Designing a minibinder against an S1 motif protein

The target was an S1 motif domain-containing protein from a Marinimicrobia bacterium, and the sequence used may be only one domain of it.

Target sequence: MPDFNKITNDNIYSNTLITKKIEIPLKHIGANIKEYISHKMSQQMEGKCSVEGYIKPNTINIITYSSGLIHNNKIIFDVTFECLICFPVENMLIKCVVKNITKAGIRAELPETPTPLVAFLARDHHYKNNEYFSTVKENDEINVKIIGQRFELNDTSISVIGEIIAPEKQRKNKNKKPKLIID

The binder was a helical minibinder of 71 residues, so every residue below with a higher number belongs to the target.

Starting binder: QEYRRLSESDERFESFFELLVRLIRSKRAGGSDKDEVADAFEFLALFAGPNSYLRERFREIRREFEAFLAQ

Folding the sequences together gives this model.
């Protein structure tokens, strides 16, 4: 029996270890270099897409950084940090909030602020659910199955194409036991 | 592996874009009023905006409908 109230966004994030290069002007080198690096990493990467996916704000934790390589008047560090990454996959079920409704389709978001994910649902893709699709209103909560996802470096969210999942009307009478049929 | 999967998503996003363009063209050809065509075009704009590789295609479609939408 499907449990529609159990669709949650709990698995949208993964704890991930990443190494990236960062440049720091020589004039900022000092006793508090780790704090400066941490600030710079957050400023550059939090709330944005990297190759790995969307980096959730306020989740960067620096593990280590290199000794630095001088290049011109800057020092280049290799910084290894952990963070929470959103990287949605095909067939994942997510709960979204409707933001725009048009005759061509629905645009929805994960209910986080800032949102890591924006979903696009085309009306022409919803033959089986056309009645339900047409009842959806702005700010409704909807369940979406991910068909495909795409993002570019430094995007502030991941774009997905999705399919709406309607509540199961026929299974509302699940306490009614079926009649045994022996053929 | 990840490179291959992103390439497949590009095809799906391009197909989705073309689906919306065909819908908008069909509404205009079928005599839909300006507000109905503009509504469908808004969705295309929302979809295409975050996707830089669709930007030039979107500009071409916008020019195609510019006079119609301005009436």
């Amino acid at each position: 029996m499907p449990d529609f109230n159990k669709i949650t966004n709990d698995n949208i994030y993964s704890n991930t270890l990443i190494t990236k290069k960062i440049e720091i002007p020589l004039k900022h080198i000092g006793a508090n270099i780790k704090e400066y690096i941490s600030h710079k990493m957050s400023q550059q990467m939090e709330g944005k897409c990297s190759v790995e996916g969307y980096i959730k704000p306020n989740t960067i934790n620096i593990i280590t950084y290199s000794s630095g390589l001088i290049h011109n008047n800057k020092i280049i560090f290799d910084v290894t940090f952990e963070c929470l990454i959103c990287f949605p996959v095909e067939n994942m079920l997510i709960k979204c909030v409707v933001k725009n409704i048009t005759k061509a389709g629905i645009r929805a978001e994960l209910p986080e602020t800032p949102t890591p994910l924006v979903a696009f649902l085309a009306r022409d893709h919803h033959y089986k659910n056309n009645e339900y699709f047409s009842t959806v209103k702005e700010n409704d909560e909807i369940n979406v199955k991910i068909i495909g996802q795409r993002f570019e470096l430094n995007d502030t969210s991941i774009s997905v194409i999705g399919e709406i999942i309607a509540p199961e009307k026929q299974r509302k009478n699940k306490n009614k036991k079926p009649k045994l049929i022996i053929d | 592996q990840e490179y291959r999967r992103l390439s497949e998503s590009d095809e799906r996003f391009e197909s989705f874009f073309e689906l919306l363009v065909r819908l908008i063209r069909s509404k205009r050809a079928g005599g839909s009023d300006k507000d109905e065509v503009a509504d469908a075009f808004e969705f295309l704009a929302l979809f295409a905006g975050p996707n830089s590789y669709l930007r030039e295609r979107f500009r071409e479609i916008r020019r195609e409908f510019e006079a119609f939408l301005a009436q």

The site consisted mostly of target strands, carrying the nonpolar F120, A122 and I161 alongside the polar T102, R107, Q149, R150 and S159. Loops contributed E90, K103, A104 and E152, and a helix supplied D124 and H125. The binder met this surface mainly with its first two helices.

All structures and changes in binding described here came from computation, not experiment. Each mutant was made from, and compared with, the best design so far, called the parent.

Mutant 1. The edit was F to L at position 43, in the binder's second helix, where the ring lay against target T102, A104, G105, I106 and F120. Its predicted effect was to reduce binding greatly. Leucine reached R107 but left T102 and I106, and binder D39 lost its hold on target K103. In this parent, the smaller side chain apparently fitted the patch less well. The edit was dropped.

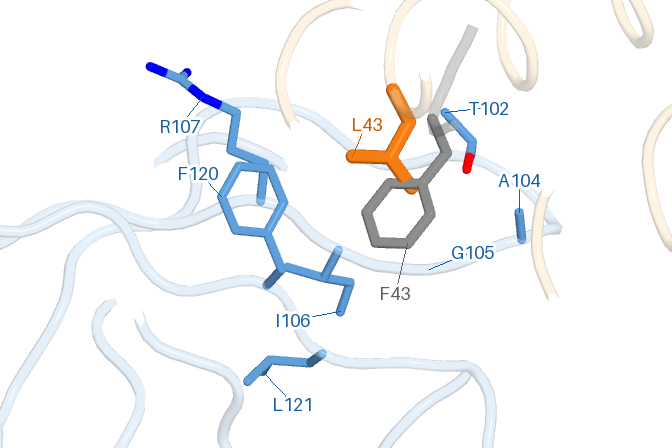
F to L at position 43 near target T102, A104 and F120, with the old side chain gray, the new one orange and target residues blue. Dashes in these pictures mark polar contacts in a single prediction; the discussion ignores those that don't recur across predictions.

Mutant 2. The edit was L to M at position 20, a first-helix residue that only grazed target A104. In the modelled complex, the mutant bound less favorably than the parent. The longer methionine settled against A104, while binder D39 lost its packing with K103. The added contact may not have repaid that disturbance, and L20 stayed.

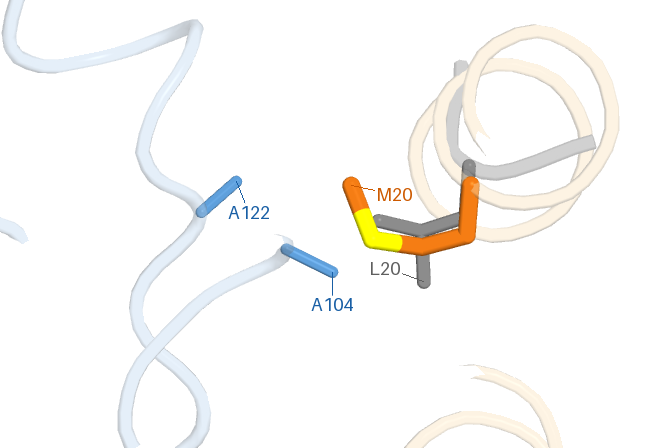
L to M at position 20, with target A104 and A122.

Mutant 3. The edit was F to K at position 13, in the first helix, where the ring rested on target Q149, R150, S159, V160 and I161. Afterward, the binder was predicted to bind far more weakly. It could not be placed reliably, so its contacts were unknown. Exchanging a flat, nonpolar ring for a positive charge near R150 was a plausible cause. The parent was kept.

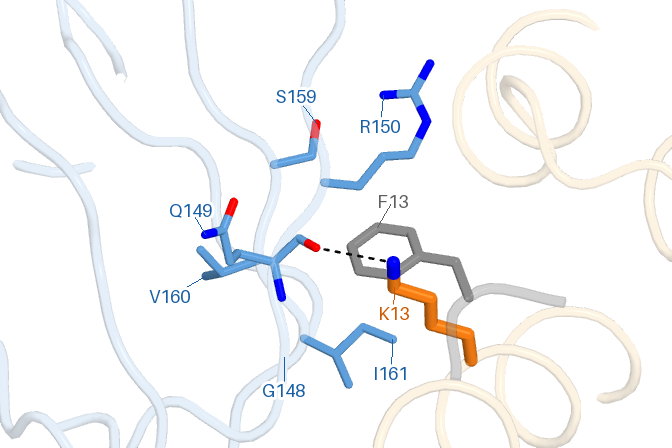
F to K at position 13, with target Q149, R150, S159 and I161.

Mutant 4. The edit was F to I at position 43, replacing the ring that spanned target T102, A104 to I106, and F120. On this prediction, binding would be much weaker, and no trustworthy pose emerged. Isoleucine branches right beside the backbone, which may have made it an awkward shape for this patch. F43 remained.

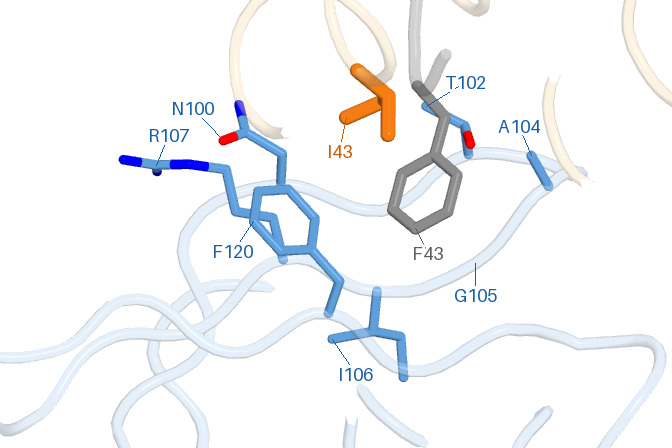
F to I at position 43, with target T102, I106 and F120.

Mutant 5. The edit was F to Y at position 13, adding a hydroxyl to the ring that lay on target Q149, R150 and S159 to I161. Predicted affinity was severely compromised. Tyrosine kept all those neighbors and even formed a hydrogen bond to S159, so the contacts did not explain the loss. Perhaps burying the hydroxyl cost more than the bond returned. The edit was discarded.

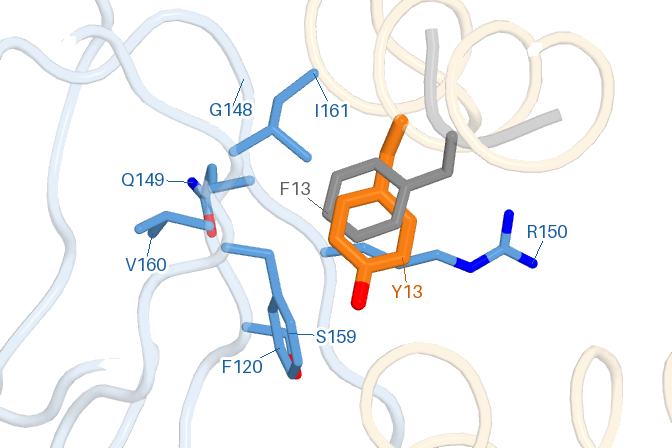
F to Y at position 13, with target R150, S159 and I161.

Mutant 6. The edit was D to H at position 39, in the second helix, where aspartate touched target T102 and K103 and hydrogen-bonded to the K103 backbone. The predicted outcome was a loss of affinity. Histidine only brushed T102, and binder L46 left N100, although binder Y3 and E36 gained packing with E152 and K103, respectively. A small, negative side chain probably suited this lysine-bearing loop better, and D39 stayed.

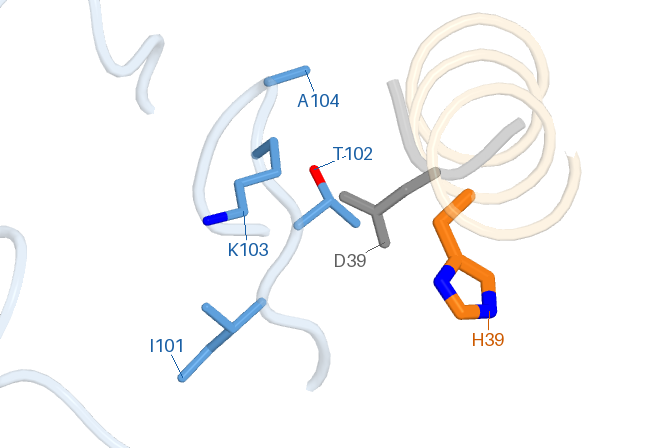
D to H at position 39, with target T102, K103 and A104.

Mutant 7. The edit was F to L at position 47, in the second helix, where the ring met target F120 and I161. The computed effect was a large reduction in binding. The model gave no dependable placement for the binder. Leucine is also nonpolar, so the ring's size or flat face probably mattered. The parent was unchanged.

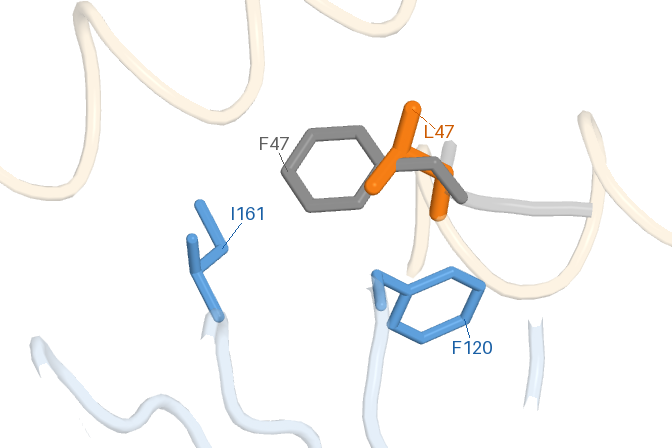
F to L at position 47, with target F120 and I161.

Mutant 8. The edit was L to T at position 23, in the first helix, where leucine leaned on target A104. In the modelled complex, the mutant bound more favorably than the parent. Threonine formed a hydrogen bond to target D124, and binder K27 and E36 both gained packing with K103. A small side chain with a hydroxyl likely suited a spot beside a carboxylate better than a purely greasy one. This mutant became the parent.

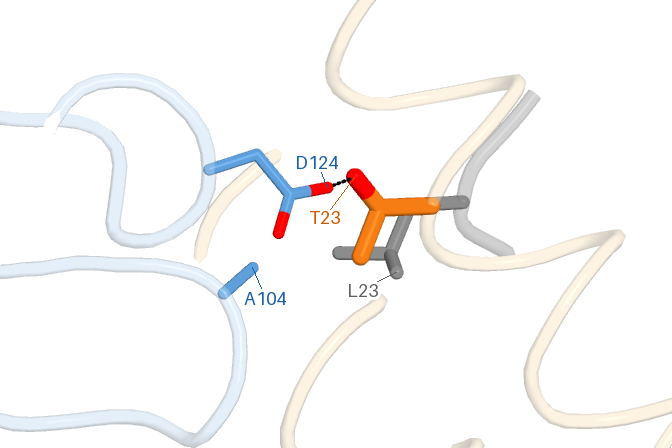
L to T at position 23, with target A104 and D124.

Mutant 9. The edit was F to I at position 43, now alongside T23, in a parent whose ring touched target T102, A104 to R107, and F120. With this edit, the binder was expected to bind far more weakly. Isoleucine held T102 and F120 and reached N100, but lost the whole stretch from A104 to R107. New contacts along the binder's first helix did not make up the difference. The branched shape again seemed a poor match, and the edit was dropped.

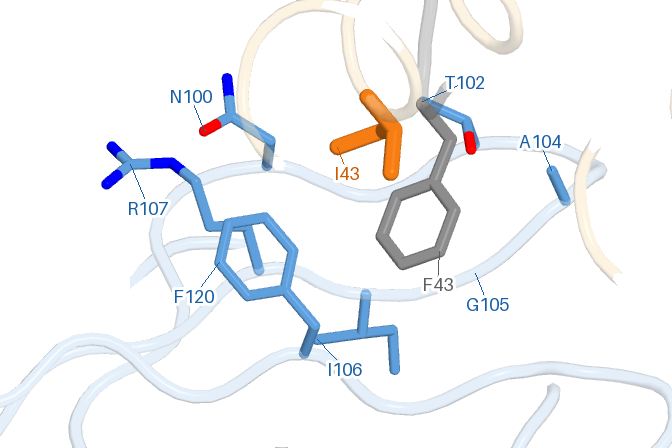
F to I at position 43 in the T23 parent, with target N100, T102, R107 and F120.

Mutant 10. The edit was F to L at position 47, whose ring in this parent rested on target F120. On this prediction, binding would be much weaker. Leucine still touched F120, but binder K27, E36 and D39 all lost their packing with K103. The ring may have helped set how the binder lay across the site, with effects well beyond its own neighbors. F47 stayed.

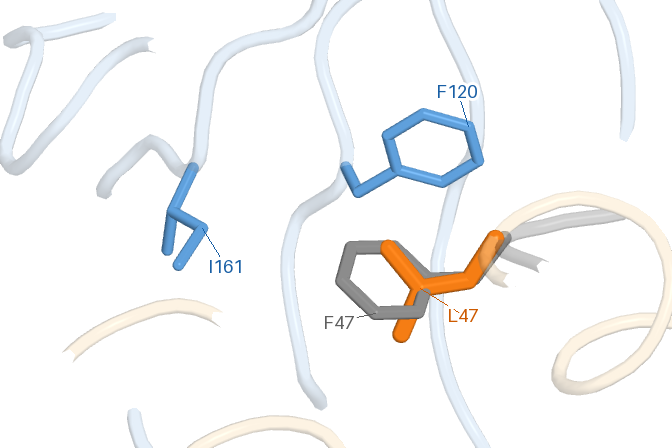
F to L at position 47 in the T23 parent, with target F120 and I161.

Mutant 11. The edit was E to K at position 36, reversing the charge of a second-helix residue that lay against target K103. Modelled affinity was badly compromised. The new lysine found no lasting partner, the binder shifted, and its D39 let go of T102 and K103. Repulsion between the two lysines was the likely reason. The parent was kept.

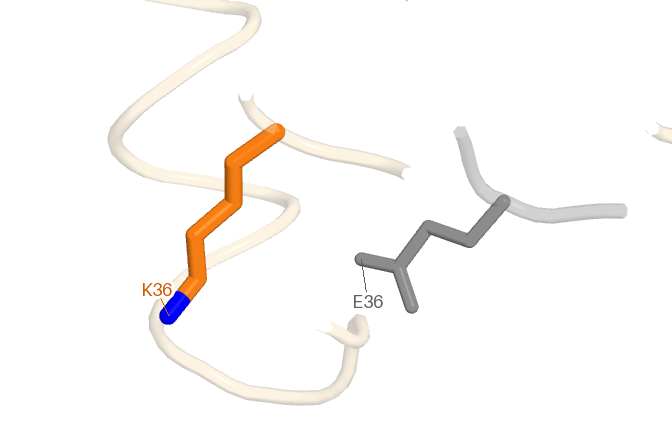
E to K at position 36, with the old binder laid onto the new pose and no target residue close enough to be drawn.

Mutant 12. The edit was F to G at position 13, removing the side chain that covered target Q149, R150 and S159 to I161. The predicted outcome was a loss of affinity. Glycine made only glancing contact with R150 and I161, while binder F47 gained packing and a backbone hydrogen bond with R150, and binder L46 reached F120. The drop was milder than those for lysine or tyrosine in the earlier parent, perhaps because neighbors could partly compensate for a gap but not for a misplaced polar group. F13 remained.

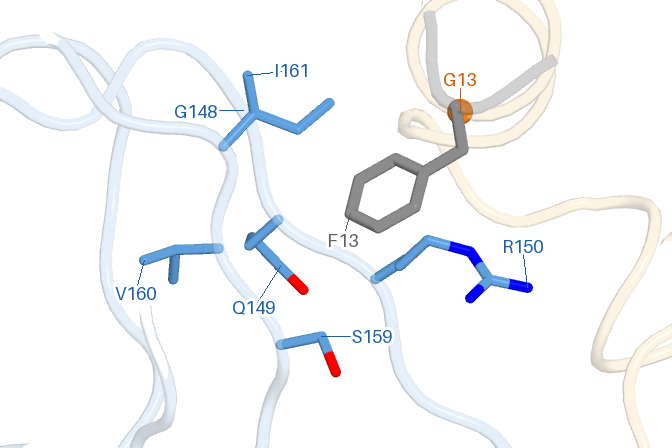
F to G at position 13, with target Q149, R150 and I161.

Mutant 13. The edit was F to I at position 47, replacing the ring that lay on target F120. Its predicted effect was to reduce binding sharply. Isoleucine kept that contact, and the second helix gained others, but binder F13 left Q149 and binder L19 left D124 and H125. As with leucine, a smaller aliphatic side chain seemed unable to keep the rest of the interface seated. The edit was discarded.

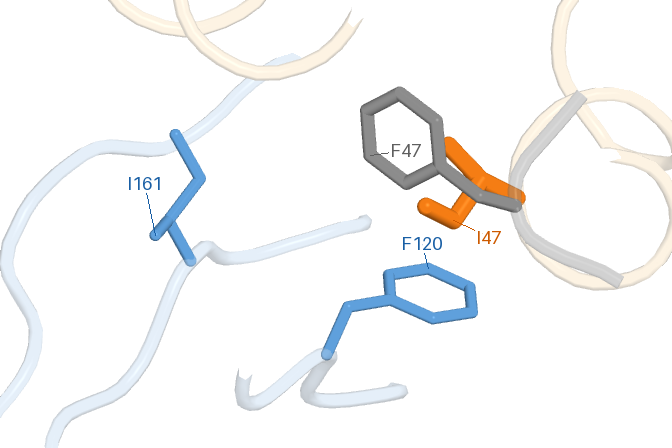
F to I at position 47, with target F120 and I161.

Mutant 14. The edit was F to Q at position 43, where the ring touched target T102, A104 to R107, and F120. In the modelled complex, the mutant bound far less favorably than the parent. Glutamine hydrogen-bonded to T102 and lay against it, but gave up the rest of the patch. A polar amide was probably a poor substitute for nonpolar contact with F120. The parent was unchanged.

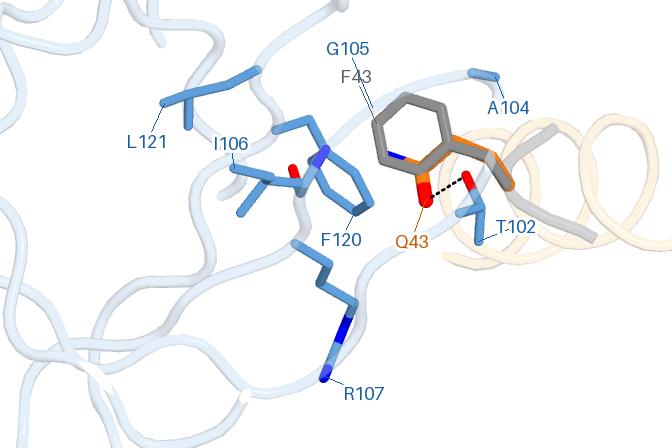
F to Q at position 43, with target T102, I106 and F120.

Mutant 15. The edit was F to L at position 43, this time alongside T23, replacing the ring on target T102, A104 to R107, and F120. Following the edit, the binder was predicted to bind more strongly. Leucine held T102, I106, R107 and F120, while binder F13, F16 and L20 gained contact with G148, L121 and A104, respectively. Isoleucine had brought those same first-helix gains in mutant 9, and D39 lost K103 in both, so the difference more likely lay in leucine's own fit. Unlike in mutant 1, it kept T102 and I106, perhaps because T23 had altered how the binder sat. This mutant became the parent.

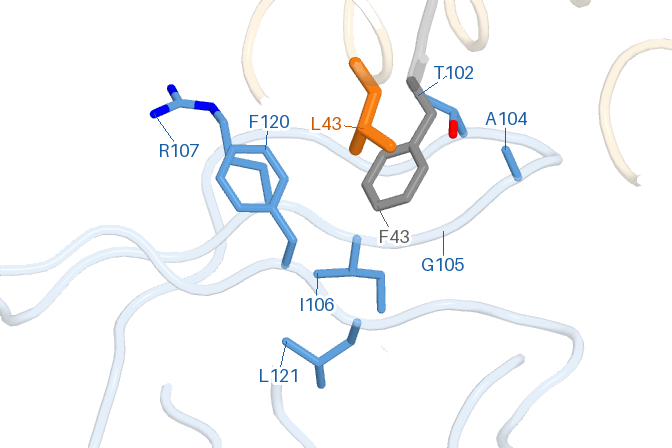
F to L at position 43 in the T23 parent, with target T102, I106, R107 and F120.

Mutant 16. The edit was R to I at position 12, in the first helix, where arginine made a salt bridge with target E90, touched I147 and hydrogen-bonded to its backbone. On this prediction, binding would be about the same. Isoleucine lost those interactions and merely skimmed I161. The polar bonds may have been worth little overall, as often happens where water competes for them. With no gain, R12 stayed.

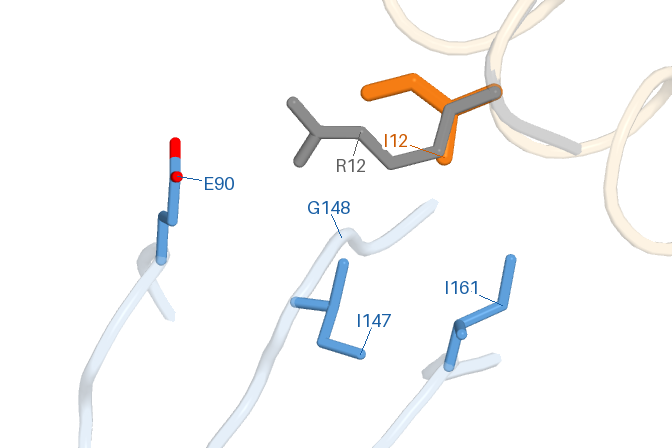
R to I at position 12, with target E90, I147 and I161.

Mutant 17. The edit was F to E at position 16, in the first helix, where the ring nestled among target F120, L121, A122, H125 and I161. Predicted affinity was severely compromised, and no reliable pose was found. Losing the ring and putting a charge in a largely nonpolar pocket probably both hurt. The edit was dropped.

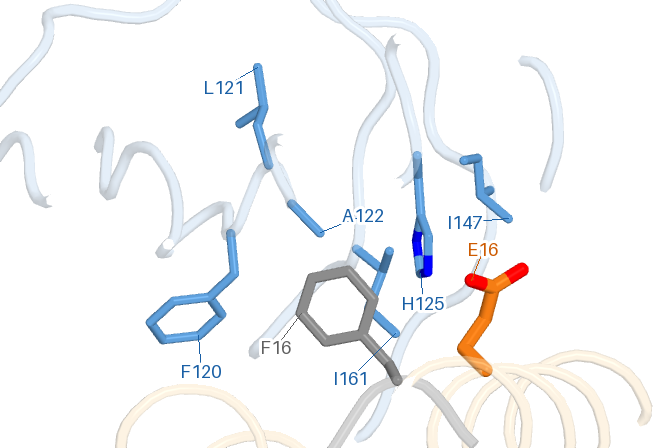
F to E at position 16, with target F120, A122, H125 and I161.

Mutant 18. The edit was N to V at position 51, in the loop after the second helix, where asparagine touched and hydrogen-bonded to target R150. The predicted outcome was a loss of affinity. Valine kept the contact but could not make the bond, and binder L43 traded T102 and I106 for A104. The arginine apparently preferred a polar partner here, and N51 was retained.

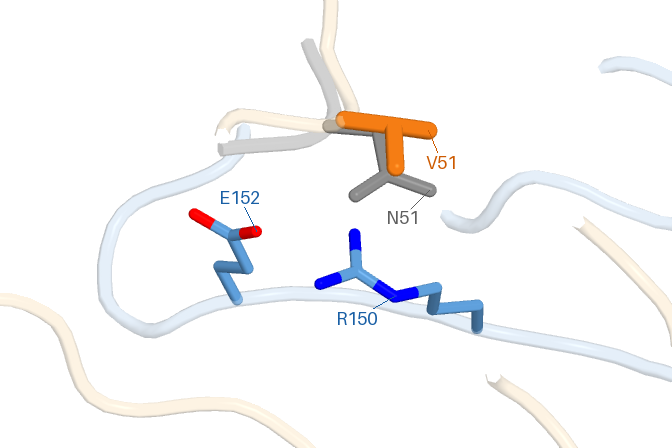
N to V at position 51, with target R150 and E152.

The best design overall was mutant 15, which carried L to T at position 23 and F to L at position 43. It was predicted to bind far better than the starting design, and its interface was modelled with confidence.

Final binder: QEYRRLSESDERFESFFELLVRTIRSKRAGGSDKDEVADAFELLALFAGPNSYLRERFREIRREFEAFLAQ

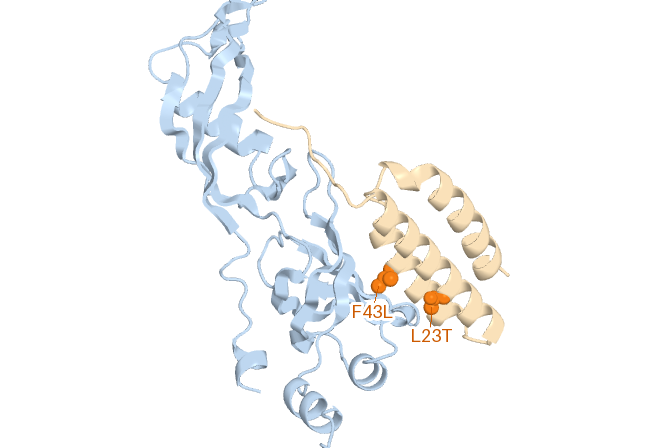
The whole final complex, with the target pale blue, the binder pale orange and the side chains that differ from the start as orange spheres.

For this target, the predictions favored a core of binder phenylalanines: F13 over target G148 to R150 and S159 to I161, F16 in the pocket by F120 and H125, and F47 against F120 and I161. Every replacement tried at these positions was unfavorable, including conservative ones. Binder position 43 called for a nonpolar side chain of the right shape, leucine with T23 but phenylalanine with L23, rather than isoleucine or glutamine.

Around that core, the predictions favored small, polar T23 beside target D124, acidic E36 and D39 by the K103 loop, and N51 as a hydrogen-bonding partner for R150. Position 20 did better with leucine than methionine, while position 12 tolerated losing its salt bridge. They argued against putting charges or polar groups in the core, shrinking its rings, or facing K103 with a positive charge.